# Minibinder mutants against a DUF5615 domain-containing protein

The target was a DUF5615 domain-containing protein from Bacteroidota.

Target sequence: MKILANENFPKASIQWLRERHVDIISVGEHYSGSKDEEVMNLAIQENRTILTFDRDYGELIFKKGYKPLAGVVYFRWNSFTPEAPGQFIHELLTNADVQLTGNFSVIDENFIIRQRKI

Starting binder: KKKKKKKKKKKKKMKRRLRRLIKLLRALARLTGKRQVTIIFEDEDGEVTKAIRVYIDDDDDEVVVVEEEQ

Binding was never measured, and all structures and effects here were computed predictions.

## Helix and strand contacts

The first mutant was R20K+Q36M+I39V. Binder R20 had packed against target E91, Q36 had grazed N110 and F111, and I39 had rested on V98 and I113. The prediction marked this as a downgrade to binding, and the starting design stayed. No reliable pose emerged, though the shorter valine may have underfilled a hydrophobic patch.

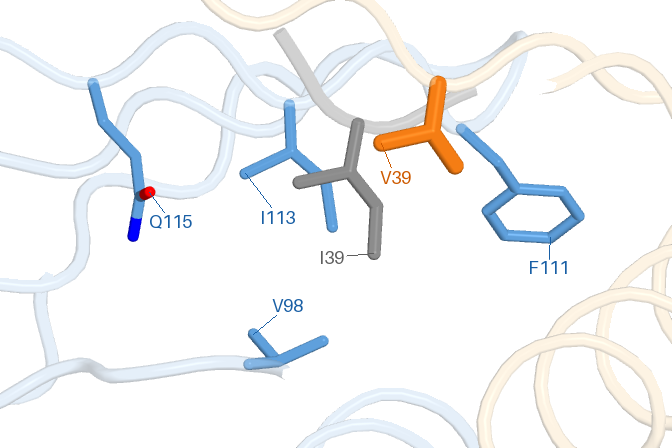
I39V near target V98, F111, I113 and Q115, with the old side chain gray, the new one orange and target residues blue. Dashes in these pictures mark polar contacts in a single prediction; the text goes by what most predictions agree on, which may be fewer bonds.

L24V+K34N+E42A changed the binder's contacts with target F88 and E91 (L24), N110 and F111 (K34), and R114 and Q115 (E42). The complex was predicted to form less readily, so the mutant was dropped. Its placement was uncertain, but alanine could not have kept the E42 salt bridge to target R114.

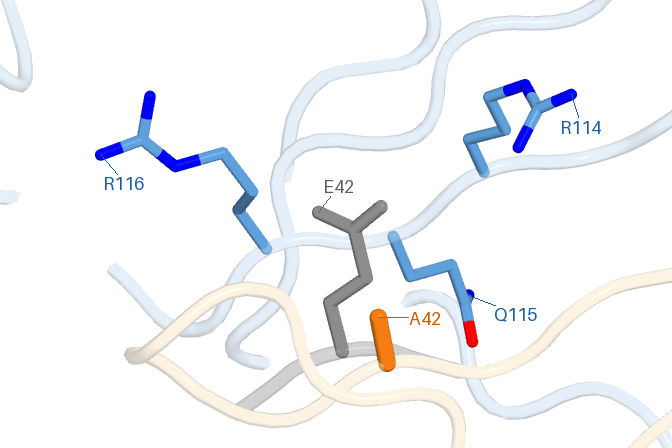
E42A beside target R114, Q115 and R116.

In R20N+E44K+R53W, binder R20 had touched target E91, loop residue E44 had made a backbone hydrogen bond to target R116, and R53 had lacked a steady contact. Binding was predicted to be stronger, and this became the best design so far. N20 lay against target N95, while K44 kept the bond and added packing on target K117, which perhaps helped. W53 found no steady partner, and binder K34 lost its hydrogen bond to target N110.

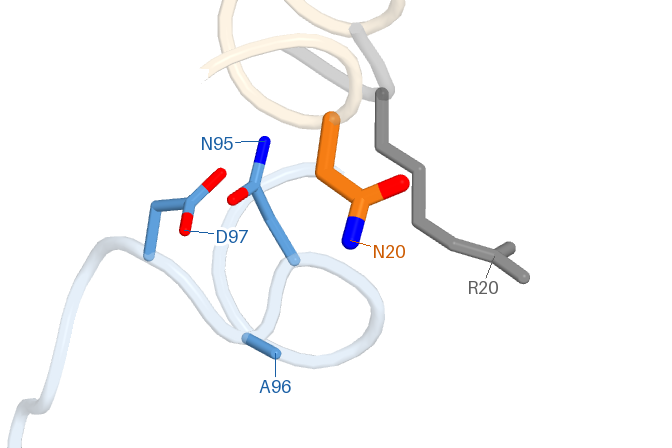
R20N near target N95, A96 and D97, with the old binder laid onto the new pose.

L18F+L21F+I40S+E42I replaced helix leucines near target D97 and two strand residues that paired with the target's backbone and contacted its R114. Predicted affinity was sharply reduced, and the mutant was discarded. No dependable pose was found; losing I40's hydrophobic bulk and E42's charge may have loosened the strand.

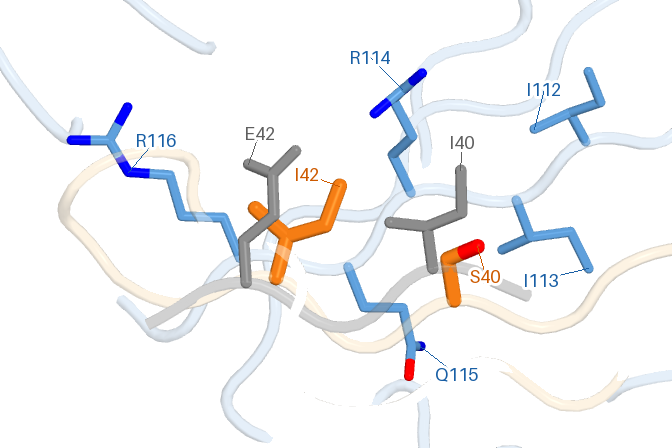
E42I and I40S along target I112 to R116, with the mutant laid onto the earlier design's pose.

In R19Y+L31M+I40P, binder R19 had brushed target D97, L31 had touched Q87, and I40 had hydrogen-bonded to the backbone of I113 and Q115. This was a major predicted downgrade and was not kept. The binder could not be placed reliably. Proline lacks an amide hydrogen, so it probably disrupted strand pairing.

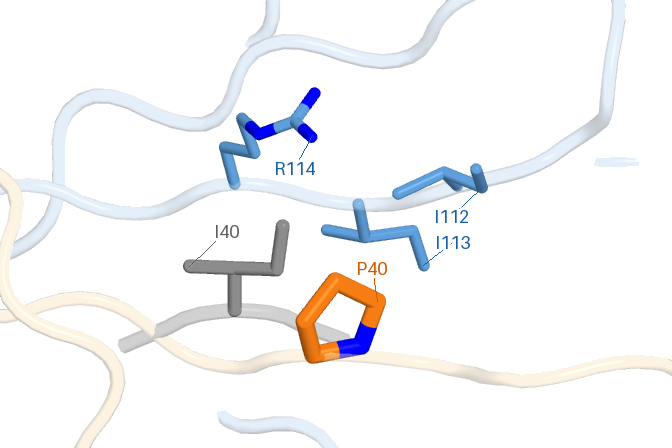
I40P beside target I112, I113 and R114.

## Strand pairing and the adjoining loop

In K13D+T38G+D43N, binder K13 had lacked a steady partner and D43 had grazed target R116 and K117. T38 had paired with the backbone of target F111 and I113 and packed on I112. The complex was predicted to form far more readily, making this the best design so far.

G38 kept only the bond to target I113, and binder L28 and V37 came off target F111. Meanwhile target D97 gained a salt bridge from binder R16, packing from R17 and a hydrogen bond from N20. D13 and N43 added no contacts. Removing the threonine side chain may have let the helix settle toward D97, although no mutation was tested alone.

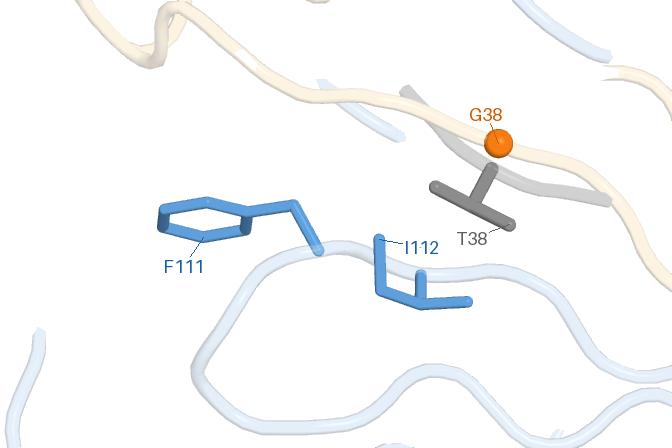
T38G beside target F111 and I112.

L31Y+K44Y+G46Y replaced binder L31, which lay on target Q87 and F88, K44, which lay along R116 to I118, and G46, which skimmed R116. Predicted binding was much weaker, and the mutant was set aside. With no trustworthy pose, crowding by the aromatic rings remained a guess.

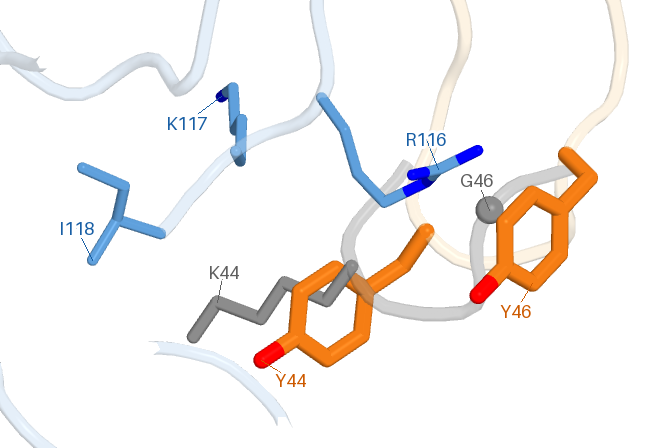
K44Y and G46Y near target R116, K117 and I118.

In N20H+G38Y+K44Q, binder N20 had hydrogen-bonded to target N95 and D97, G38 to I113, and K44 to R116. Predicted affinity fell steeply, so nothing was carried forward. Y38 restored pairing with target F111, and Q44 added a bond to the backbone of target I118. However, H20 lost the asparagine's bonds, and binder R16 lost its salt bridge. The hold on target D97 seemed to matter more than the gains along the strand.

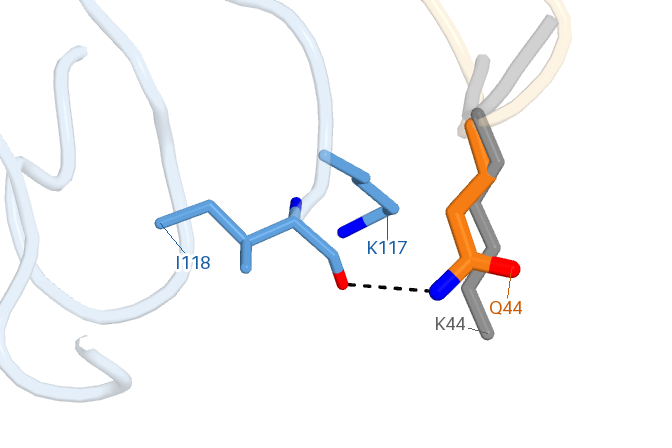
Close-up of K44Q with target K117 and I118.

L24A+L31S+D45S altered binder L24, seated among target E91, L92, N95 and V98, along with L31 on Q87 and F88, and D45 just touching R116. The prediction was a large downgrade, and the mutant was dropped. No pose was convincing, but the small replacements likely stripped hydrophobic packing from the helix.

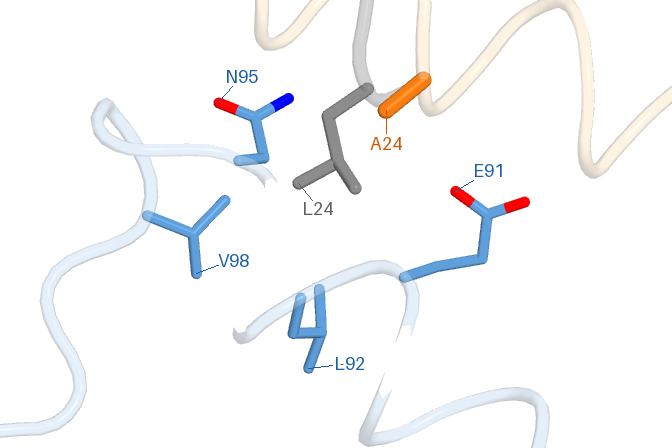
L24A among target E91, L92, N95 and V98.

In A27P+K44A+K50E+W53R, binder A27 had grazed target E91, K44 had lain along R116 to I118, and W53 had by now packed on I112. K50 had no steady contact. The complex was expected to form much less readily, and the mutant was not kept.

A44 retained its backbone bond but lost its packing, R53 only brushed target I112, and P27 and E50 had no steady partners. Contacts with target F111 returned while binder N20 lost its hydrogen bonds, echoing the trade in the G38Y mutant. Proline may also have distorted the helix.

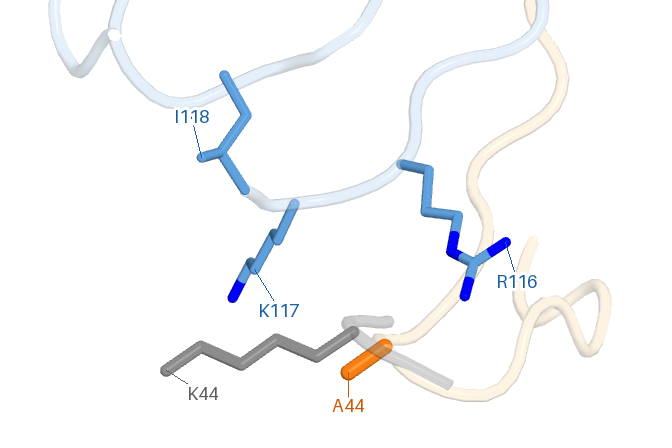
K44A near target R116, K117 and I118.

## Around target V98 and I113

L21W+I39K+D45Y changed binder residues that had packed on target V98 (L21), packed on I113 (I39) and skimmed R116 (D45). Binding was predicted to be far weaker, and the mutant was rejected. Its position was unresolved, but a bulky ring and a charge plausibly fitted this hydrophobic patch poorly.

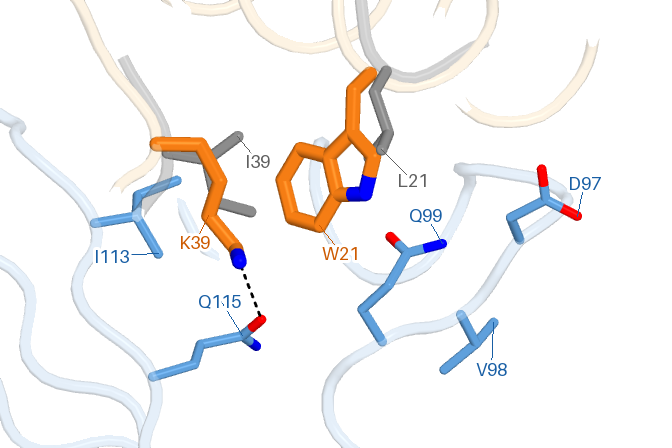
I39K and L21W near target D97, V98, I113 and Q115.

In R17F+L24R+L31F, binder R17 had rested on target D97, L24 between L92 and V98, and L31 on Q87 and F88. Computed affinity was greatly reduced, leaving the best design so far unchanged. No credible pose resulted. Arginine at 24 may have forced a charge into a largely hydrophobic site.

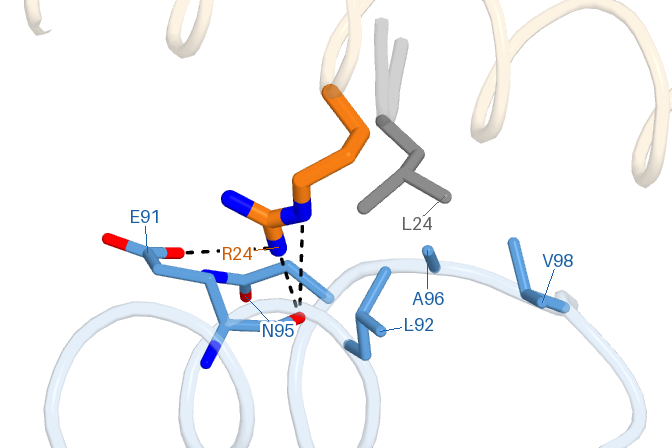
L24R among target E91, L92, N95 and V98.

L24F+T32V+I40M+D45E again changed the binder leucine on target L92 and V98. T32 had packed on target F88 and F111, I40 on I112 and R114, and D45 had grazed R116. This was a severe predicted downgrade and was discarded.

F24 kept the leucine's partners and E45 remained marginal, but V32 lost target F88 and M40 lost target I112. Binder R16's salt bridge and N20's bond to target N95 also disappeared, despite gains at target N110 and Q115. The larger ring may have displaced the helix.

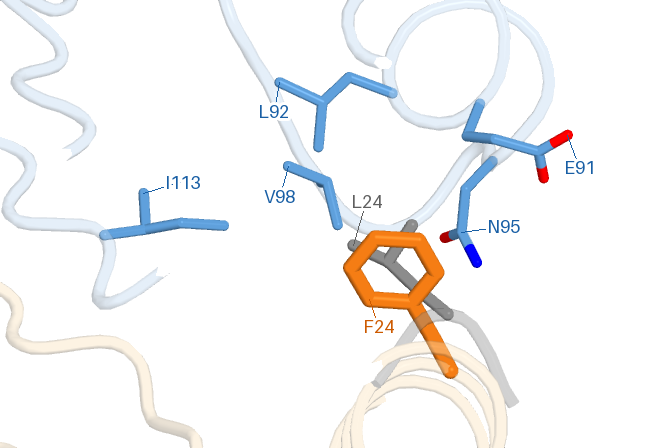
L24F among target E91, L92, N95, V98 and I113.

In R17V+G38H+I39R+G46N, binder R17 had touched target D97, G38 and I39 had met I113, and G46 had brushed R116. The complex was predicted to form far less readily, and the mutant was abandoned. It could not be positioned with certainty. Like lysine, arginine at 39 probably suited target I113 poorly.

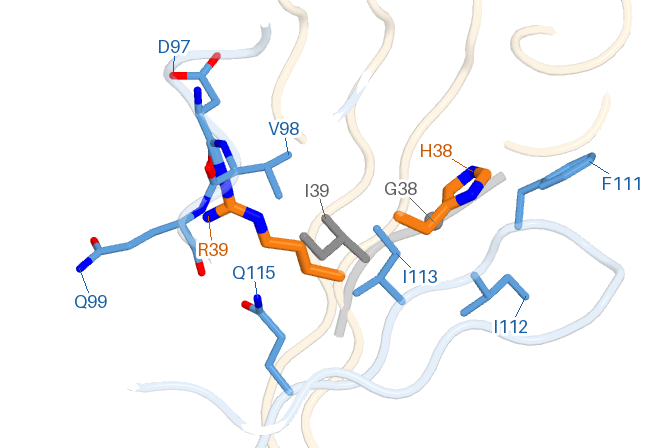
I39R and G38H near target V98, F111, I112, I113 and Q115.

## Interface edges

R17H+A27G+V48L changed binder R17, on target D97, and residues that only skimmed target E91 (A27) and R114 (V48). Modelled binding was much weaker, so the mutant was dropped. There was no reliable pose to explain this. Weaker attraction to target D97 and a helix loosened by glycine were both possible.

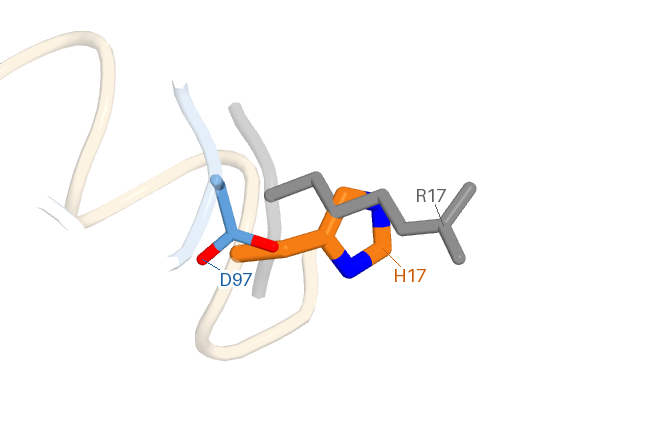
R17H near target D97, with the mutant laid onto the earlier design's pose.

In I22V+V37M+D45E+D61N, binder V37 had grazed target I112 and D45 had grazed R116, while I22 and D61 had lacked steady contacts. Predicted affinity improved, and the mutations were kept. M37 packed on target F111, while the other positions gained nothing. The longer methionine may have helped by reaching F111 without costing the D97 contacts.

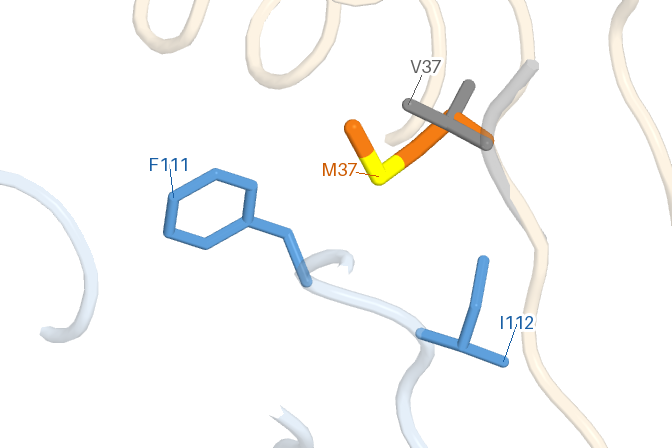
V37M beside target F111 and I112.

## What the target favored

That last mutant was the best overall, with a confidently modelled interface and predicted binding far stronger than the starting design's.

Final binder: KKKKKKKKKKKKDMKRRLRNLVKLLRALARLTGKRQMGIIFENKEGEVTKAIWVYIDDDDNEVVVVEEEQ

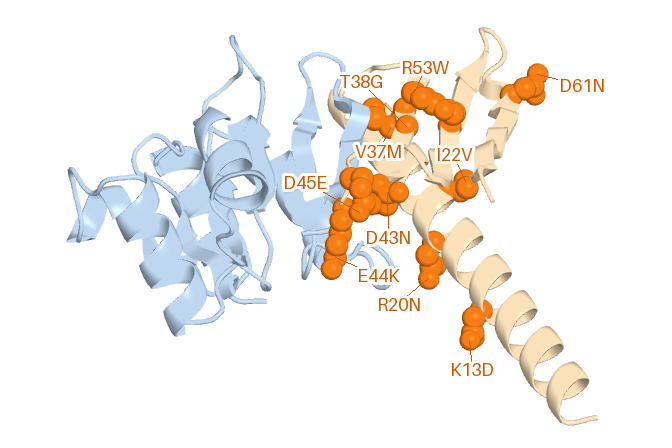
The final complex, with the target pale blue, the binder pale orange and side chains differing from the start as orange spheres.

The predictions favored a binder strand paired with the backbone of target I113, Q115 and K117. It carried a small G38, hydrophobic I39 and I40, and an acidic E42 facing target R114. Nearby, binder M37 covered target F111, W53 covered I112, and the long K44 lay along K117 and I118.

On the binder helix, they favored R16, R17 and N20 as basic and polar partners for target D97. Leucines at 21, 24, 28 and 31 covered the target surface from Q87 to V98.

Mutations always came in groups, so individual effects remained inferences. The predictions argued against proline in the helix or paired strand, positive charge at binder 39, resizing L24, replacing R17 or E42, and gaining target F111 at the expense of the contacts around D97.